User: Which surface of YhjD, from Bacilli, does this nanobody cover?

Target: MPLIKQEEIIHFENMIYLPMVLIVLERDRALIEKTPFKLKRPYLELVEEAVKRVERELKETKAHMRKHHMKCLRGAGDDTFTEYIFYHGGYEDHRRYLNLRLRNRVEELIRAYFALATVQL

Starting nanobody: EVQLLESGGGEVQPGGSLRLSCAASGFTIEFYAVSWYRQAPGKQREWVSTIDFYDVKLYAESVKGRFTISRDNAKNTLYLQMSSLRAEDTAVYYCAKIDGLFGGSPTDISGVAYWGQGTLVTVKP

Folding the sequences together gives this model.
Amino acid sequence: MPLIKQEEIIHFENMIYLPMVLIVLERDRALIEKTPFKLKRPYLELVEEAVKRVERELKETKAHMRKHHMKCLRGAGDDTFTEYIFYHGGYEDHRRYLNLRLRNRVEELIRAYFALATVQL
Amino acid sequence: EVQLLESGGGEVQPGGSLRLSCAASGFTIEFYAVSWYRQAPGKQREWVSTIDFYDVKLYAESVKGRFTISRDNAKNTLYLQMSSLRAEDTAVYYCAKIDGLFGGSPTDISGVAYWGQGTLVTVKP
């Protein structure tokens, strides 16, 4: 029986992936600014809208976790693995993730946020 | 346009205290790793302290127990509370936004995406 309720898993996942999504999007924004594109504004607007959506979701997640006394910490890591620690209900749940899988999931999320941003725009 | 503006530097006696501030704009300070670095005259810029997205606070060995990093997310501002100051703490202090997805040591300044202009701290002899 898992110690984390199913409806709470998304919040822990957000704490892992969404900070990484933000780092990638901000670096990509900087690269787009420096690269000689003919017309940059549509690409920058897409990235900016995606950032706003991710930040809104992070604020909601952090508020929920604070209210329910949940925490997520990034633990030890190396070139292959990163550990995350989930605190909930007085328990610690330690999980190790392959860095390649983290990167792949971040890419999937960026595609999803771009799709949402395109509908908004 | 990411901007970082340091303030609060000045002259202080040995054993004294100062609080440095870094007002951030163009990004939400709460969601990124942000750091303090310092550079003494004629020396390389060195890492002092970092607070990451998870609010984990890290310190260089030379400042542990004397310096405290913190941030005020409502003001979008990073702080460094310095106490028990020593002559070797004399330096220009820089606020930095860290650009790194995996790995990377805070002592490696090549991972810094944005720097502030700096604020001078002088500890009198």
């Amino acid at each position: 029986m898992p110690l984390i309720k199913q409806e709470e898993i998304i919040h822990f996942e957000n704490m892992i992936y969404l900070p990484m999504v933000l780092i990638v999007l901000e670096r990509d924004r900087a690269l787009i600014e420096k690269t000689p594109f003919k017309l940059k504004r549509p690409y920058l607007e897409l990235v900016e809208e995606a950032v706003k959506r991710v930040e809104r979701e992070l604020k909601e997640t952090k508020a929920h976790m604070r209210k329910h006394h949940m925490k997520c910490l990034r633990g030890a890591g190396d070139d292959t693995f990163t550990e995350y620690i989930f605190y909930h209900g007085g328990y610690e749940d330690h999980r190790r993730y392959l860095n390649l899988r983290l990167r792949n999931r971040v890419e999937e999320l960026i595609r999803a946020y771009f799709a949402l941003a395109t509908v908004q725009l | 346009e990411v901007q970082l503006l340091e303030s609060g530097g000045g002259e202080v006696q040995p054993g004294g205290s100062l609080r440095l501030s870094c007002a951030a704009s163009g990004f939400t300070i709460e969601f990124y790793a942000v750091s303090w670095y310092r550079q003494a005259p004629g020396k390389q810029r060195e890492w002092v302290s970092t607070i990451d997205f998870y609010d984990v606070k890290l310190y260089a060995e030379s400042v542990k127990g004397r310096f405290t990093i913190s941030r005020d997310n409502a003001k979008n501002t990073l702080y460094l509370q310095m106490s028990s100051l020593r002559a070797e703490d004399t330096a220009v202090y820089y606020c930095a936004k860290i650009d790194g997805l995996f790995g990377g040591s805070p002592t490696d300044i090549s991972g810094v995406a944005y720097w502030g202009q700096g604020t001078l701290v002088t500890v009198k002899p």

Reply: A mostly helical face, where hydrophobic residues such as Met20, Leu22, Ile23 and Leu58 lie beside charged Glu26, Arg27 and Lys62, plus a strand from Cys72 to Arg74. The structures are modelled, so every effect on binding is a prediction. Numbering is sequential along each chain and follows no antibody scheme.

User: Gly100 in CDR3 grazes target Ile23. Does G100P do anything to binding?

Reply: Yes, it is predicted to weaken it. Proline rests against target Ile23 and Glu26, but binder Tyr32 and Tyr54 lose some packing. Its ring may constrain the loop and shift the fit.

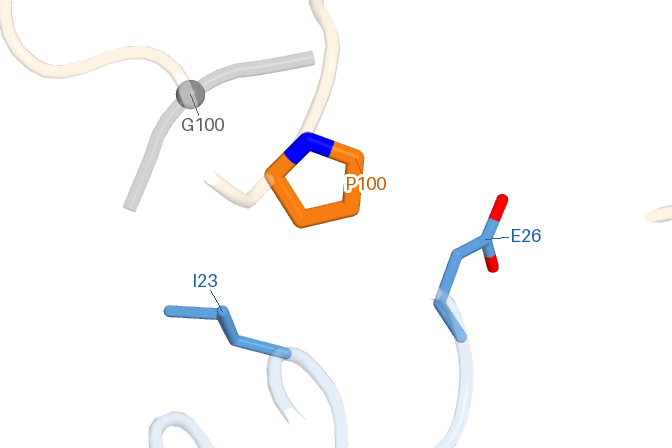
G100P near target Ile23 and Glu26, with the old binder overlaid on the new pose, the old residue gray, the new orange and the target blue. Only one of the repeated predictions is pictured each time, with dashes for its possible hydrogen bonds; the text counts only contacts that most of the models share.

User: Phe31 in CDR1 contacts target Leu22, Glu55, Leu58 and Lys59, and Phe53 in CDR2 contacts Met15, Pro19, Leu58 and Lys62. Is F31D with F53D a downgrade or an upgrade?

Reply: A large predicted downgrade, with no reliable bound arrangement. Charged aspartates probably suit this greasy surface poorly, though neither mutation can be singled out.

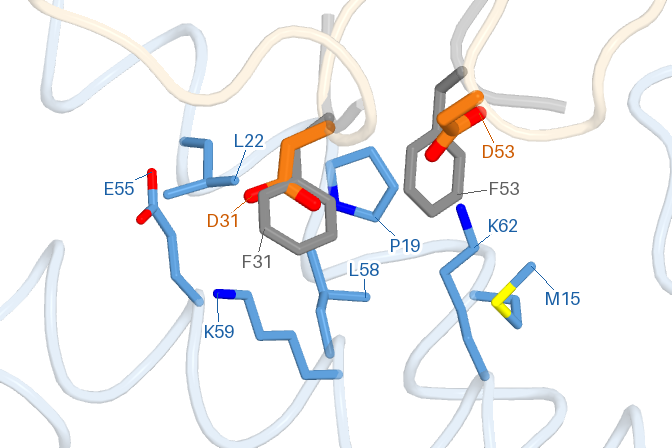
F31D and F53D overlaid on the earlier pose, near target Pro19, Leu22, Leu58 and Lys62.

User: Lys97 in CDR3 brushes target Glu26. What is the expected outcome of K97N?

Reply: Probably diminished binding. Asparagine makes no lasting target contact, although binder Tyr114 now meets target Ala30. Losing a positive charge near Glu26 may be the cost.

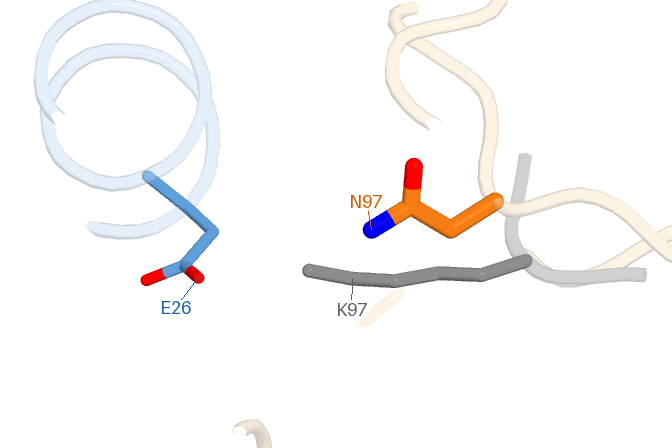
K97N beside target Glu26.

User: F53P replaces the ring against target Met15, Pro19, Leu58 and Lys62, while G111N changes a CDR3 residue without steady contact. Together, do they tighten or loosen the modelled complex?

Reply: They tighten it, and both carry forward. Pro53 sits on target Pro19, and its backbone hydrogen-bonds to Lys62, which gains a salt bridge to binder Asp55 but also lies near the like-charged binder Arg71. Binder Tyr32 picks up target Ile23. Proline may shape CDR2 favorably, but Asn111 could contribute despite having no stable contact.

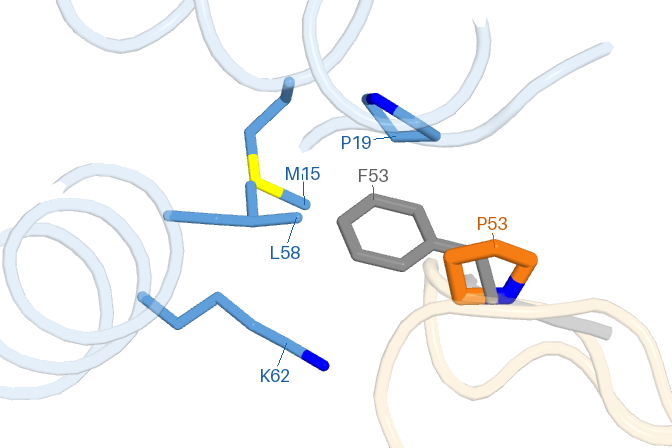
F53P with target Met15, Pro19, Leu58 and Lys62.

User: Tyr32 in CDR1 touches target Leu22 and Ile23 and hydrogen-bonds to Glu26. Phe102 in CDR3 lies against target Met20, Leu102, Arg103 and Val106. Does Y32K with F102L improve or worsen binding?

Reply: It greatly worsens predicted binding. Lys32 forms a salt bridge with Glu26, but the new leucine misses Val106, and binder Asp99 loses its salt bridge to target Arg27. Removing either aromatic ring could be responsible.

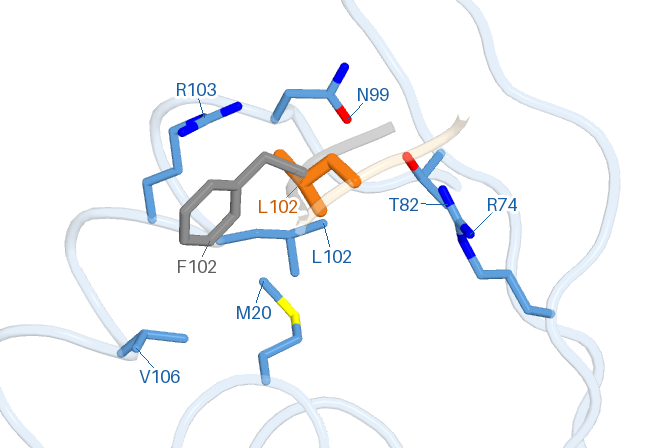
F102L among target Met20, Asn99, Leu102, Arg103 and Val106.

User: Tyr54 in CDR2 contacts target Met15, Cys72 and Arg74, hydrogen-bonding to the Met15 backbone. Leu101 in CDR3 covers target Met20, Ile23 and Val24. Does Y54L with L101W affect binding at all?

Reply: Yes, predicted binding weakens sharply. Leu54 adds target Leu73 and Tyr84 but lacks the hydrogen bond, and Trp101 trades Ile23 for target Arg103 and Val106. Binder Phe102 loses Arg103, so tryptophan may crowd it, though the missing hydroxyl could matter too.

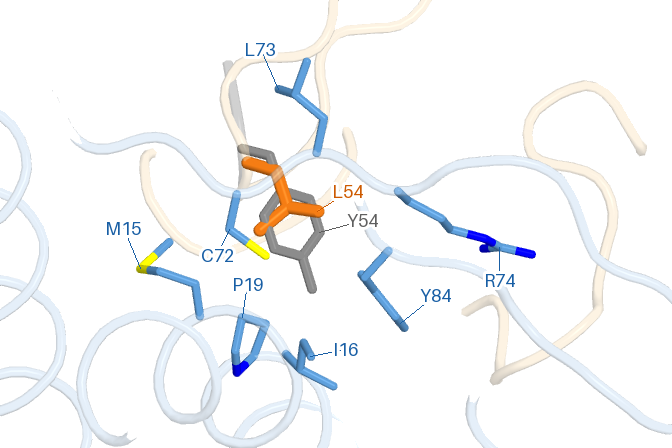
Y54L near target Met15, Cys72, Leu73, Arg74 and Tyr84.

User: Y32H replaces the tyrosine against target Leu22, Ile23 and Glu26. Is that a step down or up from the best design so far?

Reply: A predicted step up, and it is kept. Histidine retains Leu22 and the hydrogen bond to Glu26. Binder Lys97 now forms a salt bridge with Glu26, and binder Asp99 takes over contact with Ile23. The smaller ring may let these neighbors approach.

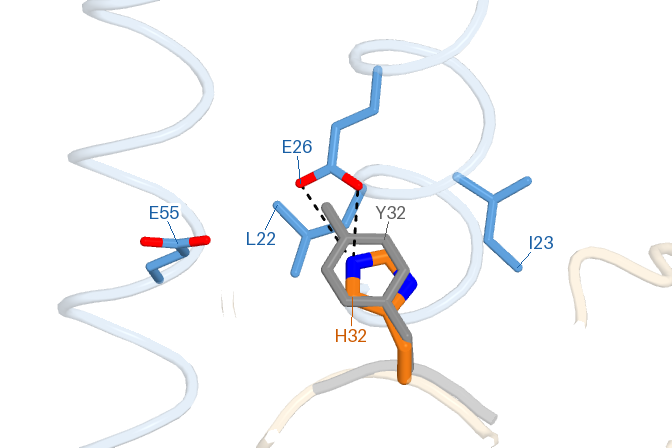
Y32H with target Leu22, Ile23, Glu26 and Glu55.

User: What is expected from G100A, at the glycine that skims target Ile23?

Reply: Probably improved binding, so it carries forward. Alanine only brushes target Met20 and Ile23, and contacts explain little. It may steady the loop without proline's severe restriction.

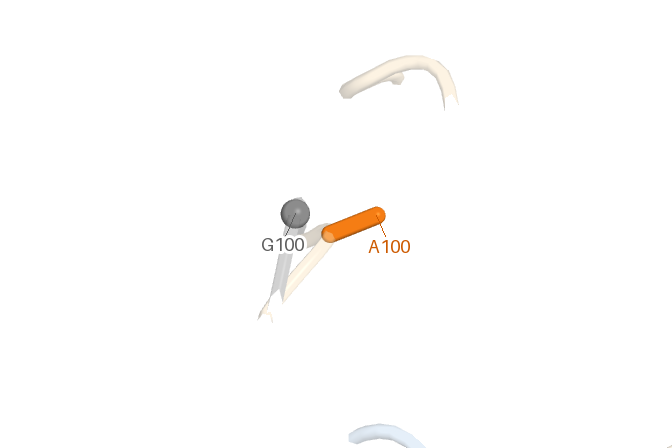
G100A, with no target residue close enough to draw.

User: Binder Phe102 nestles among target Met20, Leu102, Arg103 and Val106, and binder Gly103 has a backbone hydrogen bond to target Arg74. Does F102S with G103Y tighten or loosen the modelled complex?

Reply: It loosens it greatly, leaving no dependable placement. Serine may leave the hydrophobic patch uncovered, or tyrosine may not fit where glycine does.

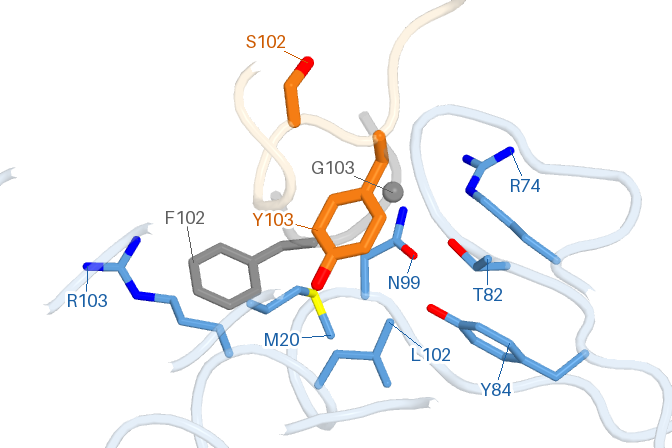
F102S and G103Y overlaid on the earlier pose, near target Met20, Arg74, Leu102 and Arg103.

User: In CDR3, Gly104 makes a backbone hydrogen bond to target Arg74, and Ala113 just reaches Arg27. Does G104D with A113W improve or worsen binding?

Reply: It worsens it in the prediction. Asp104 keeps that bond and Trp113 leans on Arg27, so the contacts don't explain the loss.

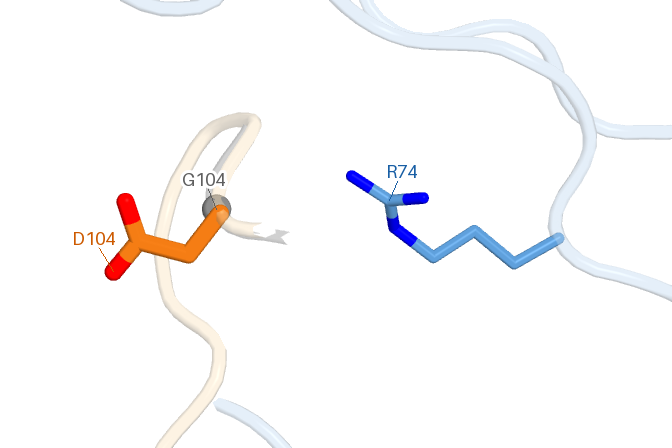
G104D beside target Arg74.

User: Does F102R alone, replacing the ring against target Met20, Leu102, Arg103 and Val106, change binding?

Reply: Yes, it is predicted to weaken it greatly. Arginine packs only against target Asn99, and binder Gly104 loses its bond to Arg74. A positive charge probably suits a hydrophobic patch bordered by Arg103 poorly.

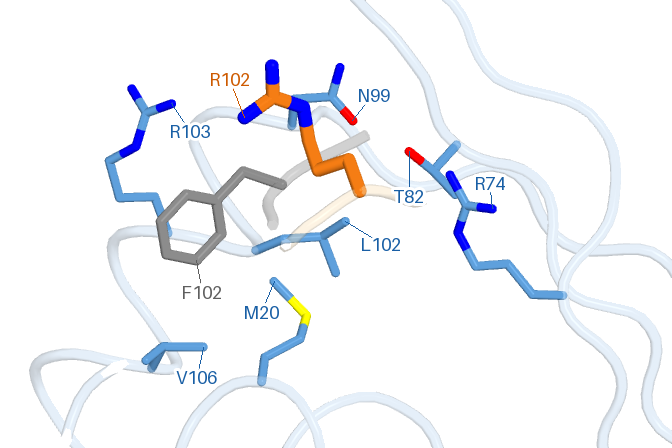
F102R among target Met20, Asn99, Leu102, Arg103 and Val106.

User: Val56 in CDR2 rests on target Leu73. Is V56F a downgrade or an upgrade?

Reply: Essentially a lateral move in predicted binding, so valine stays. Phenylalanine meets the same leucine, its extra bulk apparently finding nothing more to cover.

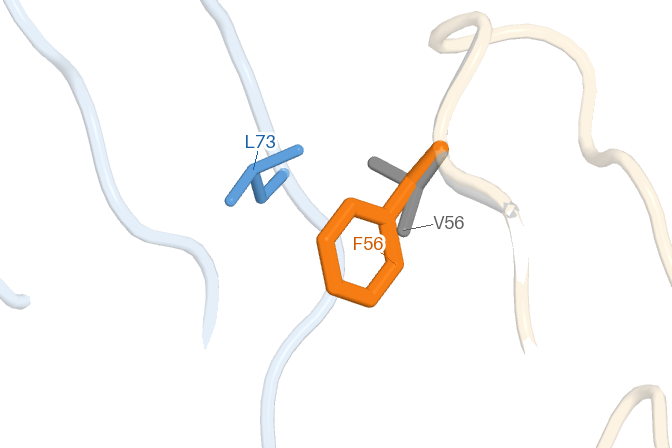
V56F beside target Leu73.

User: Glu30 in CDR1 holds target Lys62 through packing, a salt bridge and a backbone hydrogen bond. What is the expected outcome of E30D?

Reply: Probably unchanged binding, and glutamate stays. Aspartate preserves those interactions, suggesting that either acid can reach.

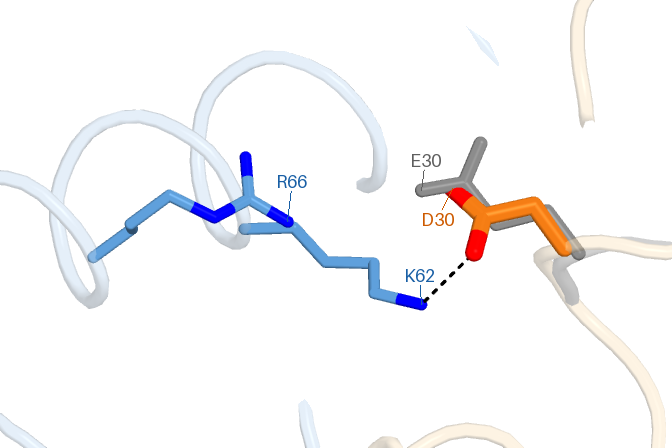
E30D with target Lys62 and Arg66.

User: Binder Leu101 spans target Met20, Ile23 and Val24. Does L101V tighten or loosen the modelled complex?

Reply: It loosens it. Valine misses Val24, while binder Phe102 loses target Val106 and binder Gly104 its bond to Arg74. Valine seems too short to seat the loop as well.

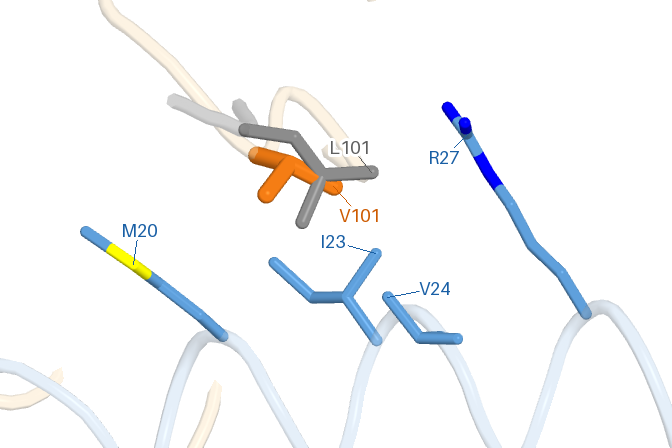
L101V with target Met20, Ile23, Val24 and Arg27.

User: Tyr114 in CDR3 lightly touches target Ala30. Does Y114M improve or worsen binding?

Reply: Neither; the prediction looks neutral, and tyrosine stays. Methionine has no persistent contact, so that touch probably contributes little.

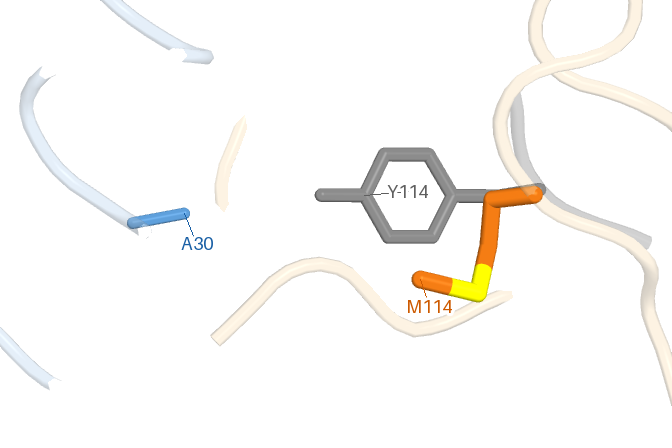
Y114M near target Ala30.

User: Binder His32 contacts target Leu22 and hydrogen-bonds to Glu26. Does H32F do anything to binding?

Reply: Not really; it is predicted to be neutral, so histidine stays. Phenylalanine lies against Leu22, Ile23 and Glu26, while binder Asp55 loses its salt bridge to target Lys62. Added packing may offset the lost polar interactions.

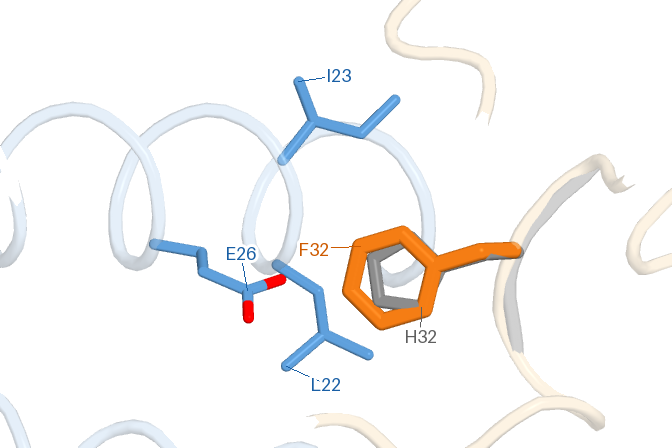
H32F with target Leu22, Ile23 and Glu26.

User: Which design is best overall?

Reply: The one carrying Y32H, F53P, G100A and G111N. Its predicted binding is far better than the starting design's, and its interface is modelled with confidence.

Its sequence: EVQLLESGGGEVQPGGSLRLSCAASGFTIEFHAVSWYRQAPGKQREWVSTIDPYDVKLYAESVKGRFTISRDNAKNTLYLQMSSLRAEDTAVYYCAKIDALFGGSPTDISNVAYWGQGTLVTVKP

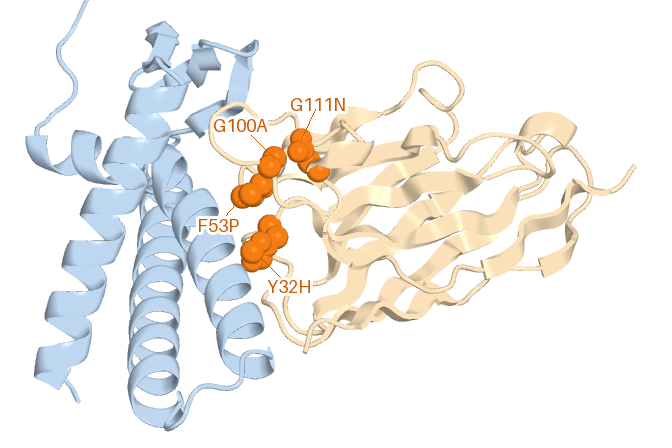
The whole final complex, with the target pale blue, the binder pale orange and side chains that differ from the start as orange spheres.

User: What does this target want from a binder?

Reply: The predictions favor hydrophobic cover for its helices: binder Phe31 over target Leu22 and Leu58, a leucine at binder 101 spanning target Met20, Ile23 and Val24, and binder Phe102 against target Met20, Leu102 and Val106. Binder Tyr54 and the backbones of Gly103 and Gly104 engage the strand. Support for Phe31, Tyr54 and those glycines comes only from contacts and paired mutations.

Around this core they favor complementary charges: acids at binder 30 and 55 for target Lys62, binder Lys97 for Glu26, and binder Asp99 for Arg27. Histidine or phenylalanine suits binder position 32, alanine suits 100, and proline suits 53, at least alongside Asn111. They argue against charge on the hydrophobic patches, shortening Leu101, removing the charge at 97 and placing proline at 100.